# Designing a minibinder against a staphylococcal serine hydrolase

An exposed β-strand offers backbone hydrogen bonds that almost any strand could accept or donate, so a specific partner must also suit the greasy and charged side chains around it. That is the problem this site poses, on a serine hydrolase family protein from Staphylococcus auricularis. All structures and binding outcomes here are computed, with no affinity measurement behind them.

Target sequence: MKKMFIVHSYQATSSSHWYQWLADEMEAYGYETEVVALPDTNQPDYKAWSATLQHLIQEQLDSETIIVAHSLGVITTLDFLTNLPQIHHIKGLFLVAGFGQTLTDLPELNTFIDQCHIQYPRLSAARIMSIAASDDPVVDIAYTDELSQSLKVPTTIIEHNGHFLARDGYDRFDRLKSYIVGLIKQNNSEIGK

Starting binder: MSYRVEIQFYERERFEAFVRAFGTDGLTEEDPRRNIGLVVGVSIDELFALNDRFPNSRWVVRA

Here is the predicted structure of the unmutated complex.
Amino acid sequence: MKKMFIVHSYQATSSSHWYQWLADEMEAYGYETEVVALPDTNQPDYKAWSATLQHLIQEQLDSETIIVAHSLGVITTLDFLTNLPQIHHIKGLFLVAGFGQTLTDLPELNTFIDQCHIQYPRLSAARIMSIAASDDPVVDIAYTDELSQSLKVPTTIIEHNGHFLARDGYDRFDRLKSYIVGLIKQNNSEIGK
Amino acid sequence: MSYRVEIQFYERERFEAFVRAFGTDGLTEEDPRRNIGLVVGVSIDELFALNDRFPNSRWVVRA
């Protein structure tokens, strides 16, 4: 069974927003998907979040692995992937409203963020997508643009006034699913067609 | 599903490279004052290929 992981955001849980919906939808495409249950999401601790990813994901990384991350989960995931002893080549990395630096409007996260160190040359994925809302009041798009430039991918904008939260209509995320399924079918098309 | 993709280039020379690549072969609209190109009828495979070709850009993708 192919593995997918969803790394949730600050102040979210594994049942928040669109995460479990996406996990359920991906079963039809041959993926066993886990929404990572990160500890103490209202007062996140870098070492605890990093250890959680190491325990759940580190031994599951292969060329079919897909990781989806949201907001604070993005920098956490990039720190995790690029600081392992080996470089792991995965299938897909889908980064929603991500940032690679401290945020002016969320200074309470500075201690966490300052402990993250992304070693960009050690990142290896067949597809990386950096996704942003057109008007995100939590993570200004300029932060996501700067991360996208470091990743050498464009910022892919979806028209949305928000941060991809359930209260703003994101109890499902059909566009994100379409991108992931498109990646999965791209390989199948090469084999079977 | 085909996509409509608006691509904003951060640098003028990258926008000009886009116009040279697509200006006679299906580009339907552009805004040269803002370095914006438009591509319509884009499949998901073509979206991924454009992603690889023009990484230093900002995209609005509509279904």

The binder has 63 residues, so any residue numbered above that belongs to the target. At the start, the binder's third strand pairs with target Thr155 and Ile157, while its third helix lies against Arg127, Pro154 and the target helix bearing Tyr179, Gly182 and Leu183. Each variant is made from the best design so far, which I call the parent sequence.

1. It seems that E11L and N51Q, placed together in the parent sequence, strongly favor predicted binding. Loop position 11 makes no lasting target contact as either residue. On helix 3, Gln51 keeps the Pro154 packing of Asn51 and adds a hydrogen bond to Thr156, presumably because its amide reaches farther, while Leu47 loses Tyr179. The new bond is an attractive explanation, but neither swap is tested alone. Both carry forward.

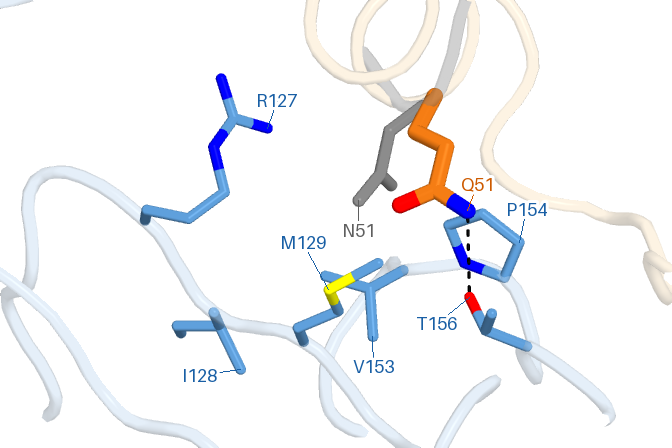
N51Q near target Pro154 and Thr156, with the old side chain in gray, the new one in orange and target residues in blue. The close-ups each come from a single predicted structure, whose polar contacts are dashed; the text counts only contacts that most of the models share.

2. Versus the parent sequence, the D52K and R62L variant is predicted to be a much weaker binder. Asp52 on helix 3 forms a salt bridge with Arg127; lysine puts like charges together and hardly meets it. At the end of strand 3, leucine gives up the Arg62 salt bridge to Glu159 and only grazes Arg175. With both ion pairs gone, this variant cannot apportion the loss.

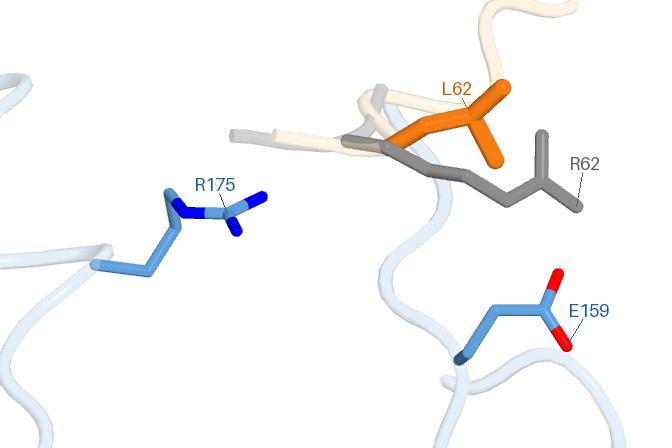
R62L with target Glu159 and Arg175.

3. For R58Y, the prediction is a large step back from the parent sequence. Arg58, on strand 3, packs against Ile141 and Ile157 and pairs its charged tip with Asp145. Tyrosine keeps that packing but loses the salt bridge, and binder Tyr10, Phe48 and Pro55 also shed contacts. I infer that this spot suits a greasy stem ending in a positive charge.

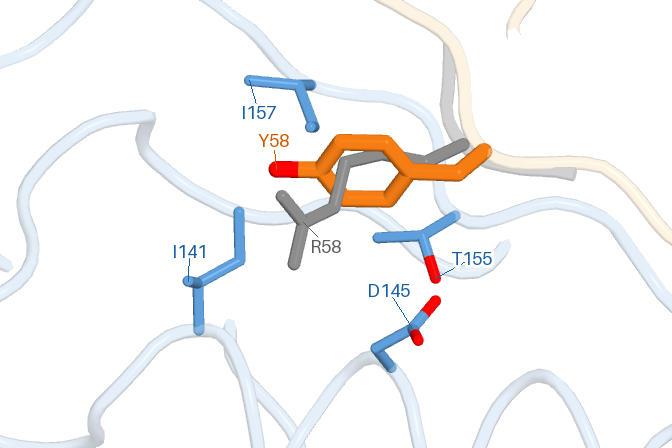
R58Y among target Ile141, Asp145 and Ile157.

4. Placed in the parent sequence, Q51L appears highly unfavorable to modelled binding. Leucine still covers Pro154 and picks up Met129, but it cannot hydrogen bond to Thr156. The added nonpolar contact apparently does not repay that loss, which supports a real role for the Gln51 amide.

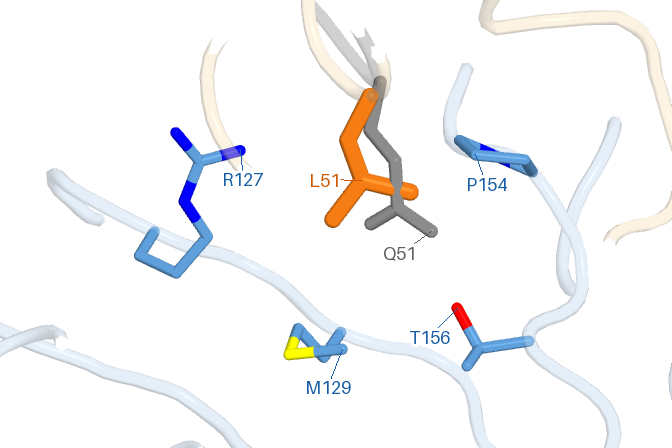
Q51L beside target Met129, Pro154 and Thr156.

5. The F48V variant is expected to bind far more weakly than the parent sequence. Phe48 projects from helix 3 onto Arg127, Gly182 and Leu183, with a backbone hydrogen bond to Arg127 as well. With valine, no reliable bound arrangement emerges, so there are no new contacts to read. Glycine leaves room on a helix surface, and valine is probably too short to fill it.

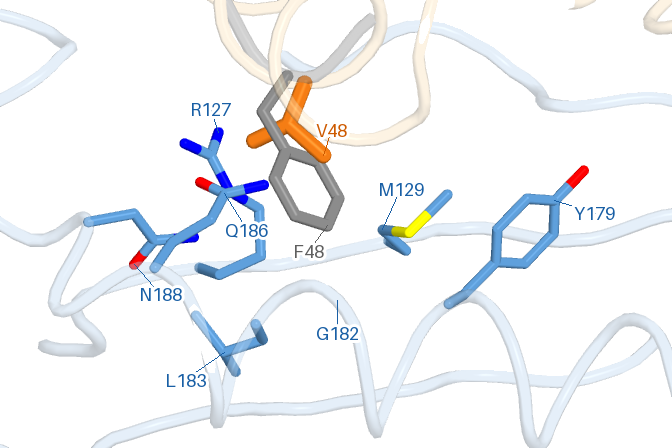
F48V with target Arg127, Gly182 and Leu183.

6. Combining F48D and A63Y gives a steep predicted decline from the parent sequence. Again the binder cannot be placed with confidence. Aspartate replaces the ring with a small charged group, likely a poor match for this largely nonpolar patch, while terminal Ala63 only brushes Arg175 to begin with. I suspect position 48, though the swaps are not separated.

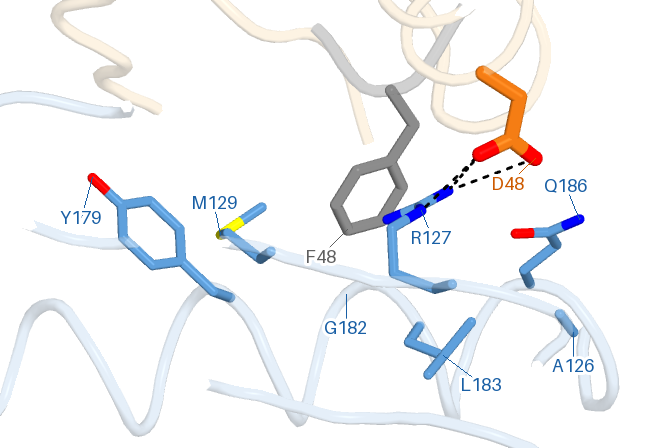
F48D with target Arg127, Gly182 and Leu183.

7. R62H seems inconsequential for predicted binding. Histidine still rests against Glu159 but forms no salt bridge. That ion pair therefore looks dispensable, which shifts suspicion in variant 2 toward D52K. The parent sequence keeps Arg62.

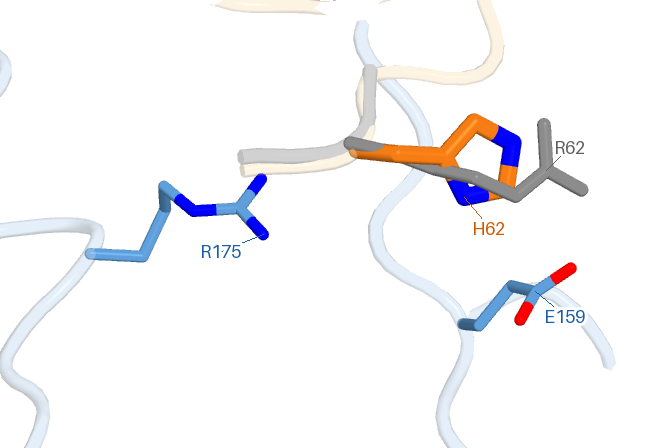
R62H near target Glu159 and Arg175.

8. Against the parent sequence, the V60A variant is computed to be much the weaker binder. Val60 on strand 3 packs against Ile157, which alanine scarcely reaches. Gln51 also leaves Thr156 for Arg127 and the Ile128 backbone. Valine's branched side chain both covers nonpolar surface and favors β structure, and losing either could unsettle the interface.

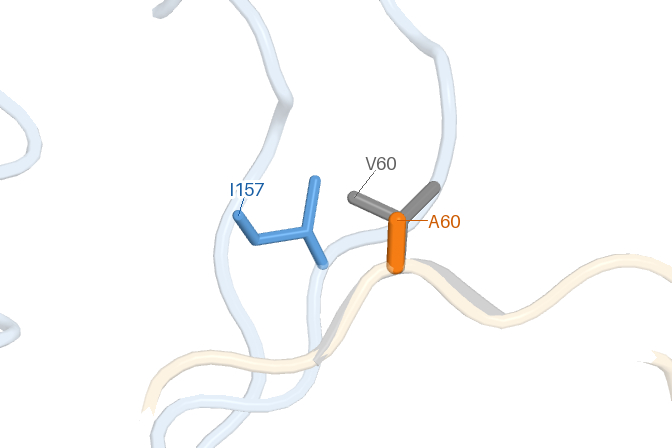
V60A opposite target Ile157.

9. F48W with R58Q marks a large regression in predicted binding. Tryptophan keeps the packing partners of Phe48 and extends to Met129, Tyr179 and Gln186, but the backbone bond to Arg127 goes. Gln58 trades the Asp145 salt bridge for a neutral hydrogen bond and loses Ile141. The lost charge echoes variant 3, though the bulkier ring may also be responsible. A wider footprint is no guarantee of improvement.

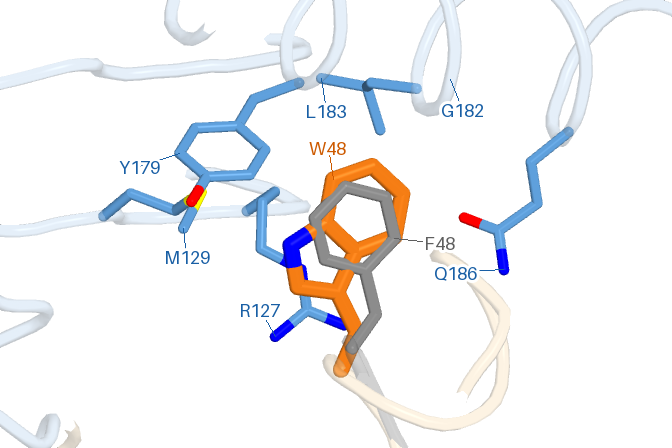
F48W against target Arg127, Met129, Tyr179, Gly182, Leu183 and Gln186.

10. In the parent sequence, R62Y appears to make little difference to modelled binding. Like histidine, tyrosine lies against Glu159 without a salt bridge, further evidence that this position needs no charge. The swap is not kept.

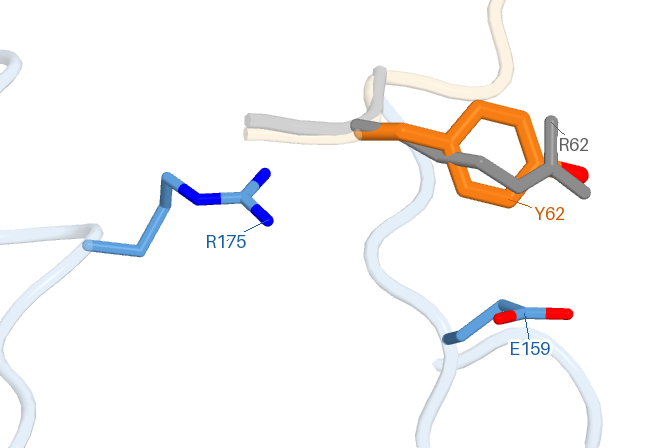
R62Y near target Glu159 and Arg175.

11. The L47I and P55A variant is predicted to bind much less well than the parent sequence. Local contacts hardly change: position 47 on helix 3 still skims Met129, and loop position 55 still packs against Val153. Elsewhere, Ile44 and Phe48 both lose Gly182, and Tyr3 moves from Tyr179 to Arg175. A β-branched residue in the helix or a loop freed of its proline could shift helix 3, but I cannot say which matters.

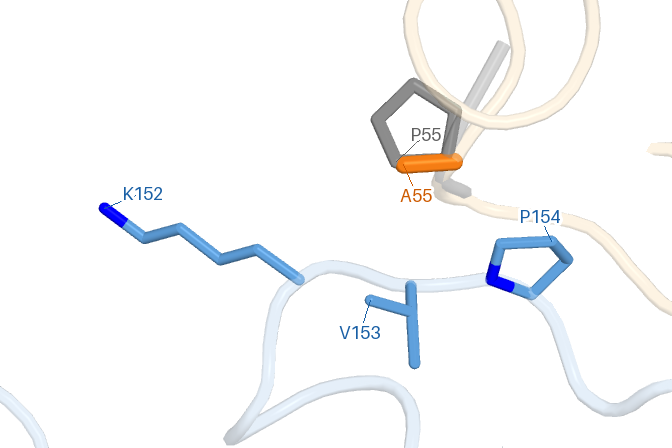
P55A beside target Lys152, Val153 and Pro154.

12. For W59M, the prediction is an improvement on the parent sequence. Methionine on strand 3 preserves the Pro154 packing and the backbone bonds to Thr155 and Ile157. Leu47 regains Tyr179 and Arg58 adds packing against Asp145, while Phe48 loses its backbone bond and Val61 its contact with Thr156. A slimmer, flexible side chain may let the neighbors settle better. Met59 carries forward.

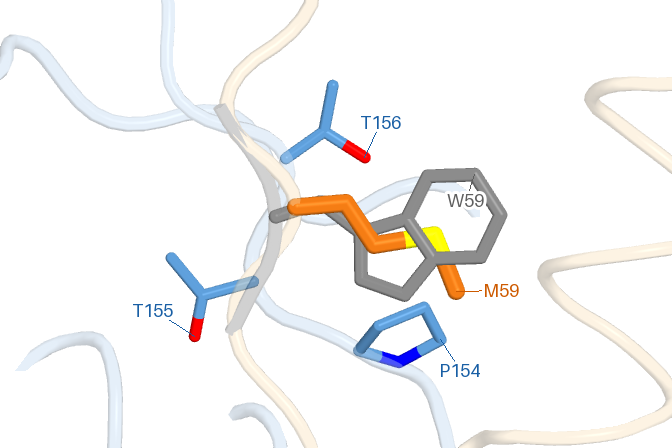
W59M with target Pro154, Thr155 and Thr156.

13. S57T seems neutral for predicted binding. This strand 3 residue bonds to Thr155 through its backbone, which threonine does equally well. Tyr10 loses its packing against Gln149 at no evident cost. Ser57 stays.

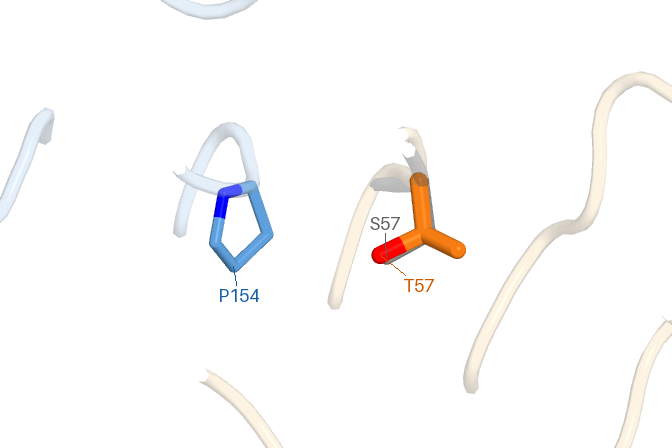
S57T near target Pro154.

14. Versus the parent sequence, the A63P variant is expected to bind about equally well. Either residue makes only glancing contact with Arg175, and the chain end probably accommodates proline easily. Tyr3 slips off Tyr179 without apparent penalty. The swap is not retained.

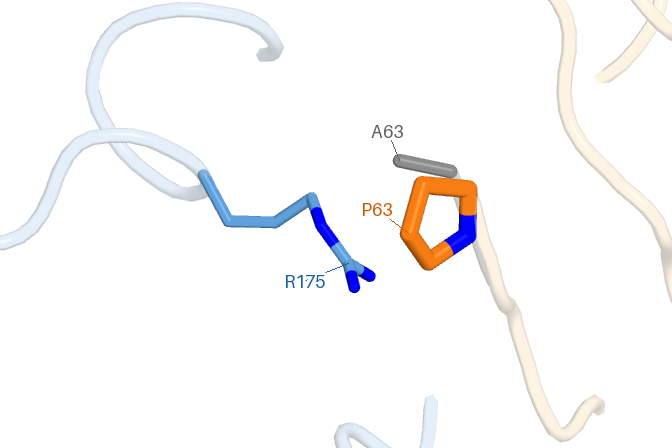
A63P near target Arg175.

15. Y3L with N56S brings essentially no change in computed binding. Tyr3 on strand 1 packs against Arg175 and Tyr179, whereas leucine holds no persistent contact. Loop position 56 engages the target as neither residue, and Ile44 moves from Gly182 to Ser178. Unless the swaps offset each other, the Tyr3 ring contributes little. The parent sequence stands.

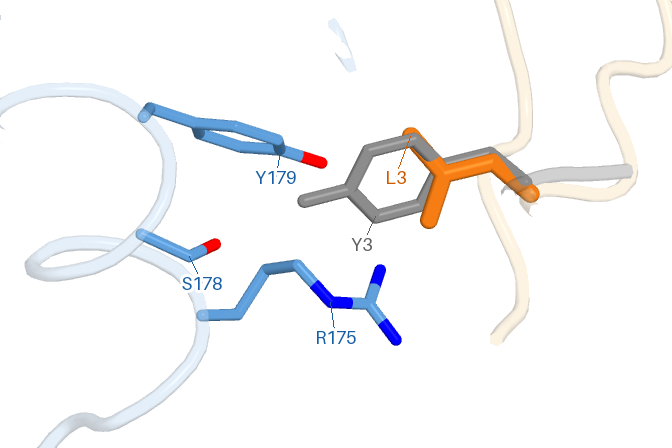
Y3L with target Arg175, Ser178 and Tyr179.

16. Placed in the parent sequence, D31Q appears favorable to predicted binding. Neither residue at this helix 2 position makes a lasting target contact, so the interface contacts do not explain the gain. Glutamine generally suits helices better than aspartate and removes a negative charge, but either cause is conjecture. Gln31 carries forward.

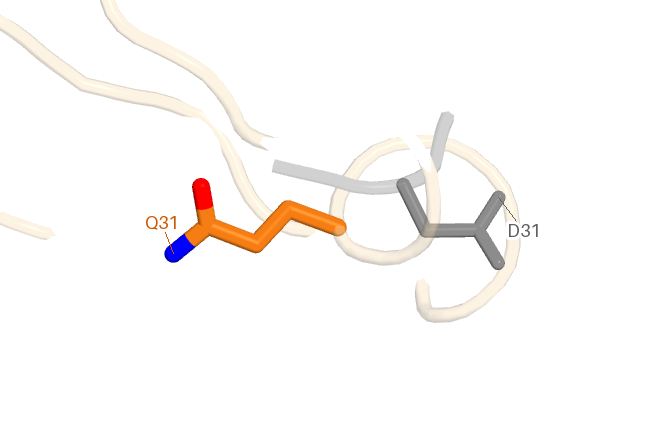
D31Q, with no target residue near enough to be drawn.

17. The R62I variant is predicted to bind about as well as the parent sequence. Isoleucine loses the salt bridge and only brushes Glu159 and Arg175. With histidine and tyrosine also tolerated, even packing seems optional here, making D52K the likelier cause of the loss in variant 2. Arg62 remains.

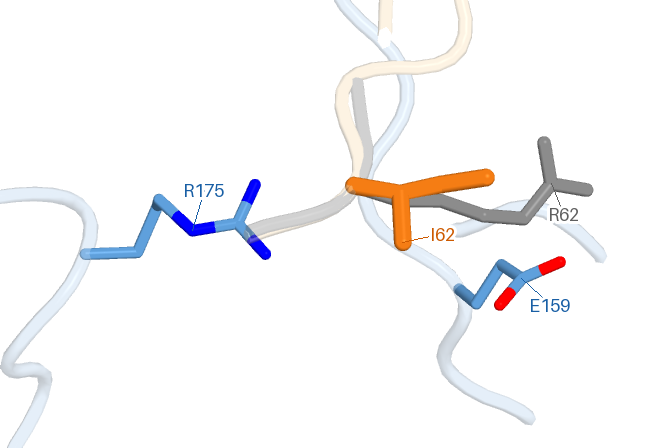
R62I near target Glu159 and Arg175.

The best design is variant 16, carrying E11L, D31Q, N51Q and W59M. Its interface is modelled with confidence, and it is predicted to bind far better than the starting design.

Final binder: MSYRVEIQFYLRERFEAFVRAFGTDGLTEEQPRRNIGLVVGVSIDELFALQDRFPNSRMVVRA

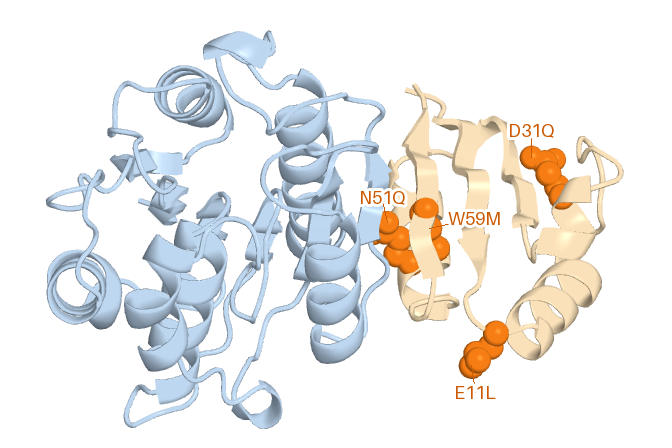
The final complex, with the target in pale blue, the binder in pale orange and side chains that differ from the start as orange spheres.

The predictions favor a binder that pairs its backbone with target Thr155 and Ile157 and supports that pairing with well-fitted side chains. On the strand, they favor arginine at 58 to span Ile141 and Ile157 and reach Asp145, methionine over tryptophan at 59 against Pro154, and valine at 60 to cover Ile157. On the helix, they favor phenylalanine at 48 over Gly182 and Leu183, glutamine at 51 to bond with Thr156, and probably an acid at 52 facing Arg127.

Positions 62 and 63, and apparently 3 and 56, allow latitude, and 57 accepts serine or threonine. Away from the interface, glutamine is preferred to aspartate at 31. The models argue against shrinking 48 or 60, removing the charge at 58, making 51 nonpolar, or changing Leu47 and Pro55 together. A positive charge opposite Arg127 is probably also best avoided.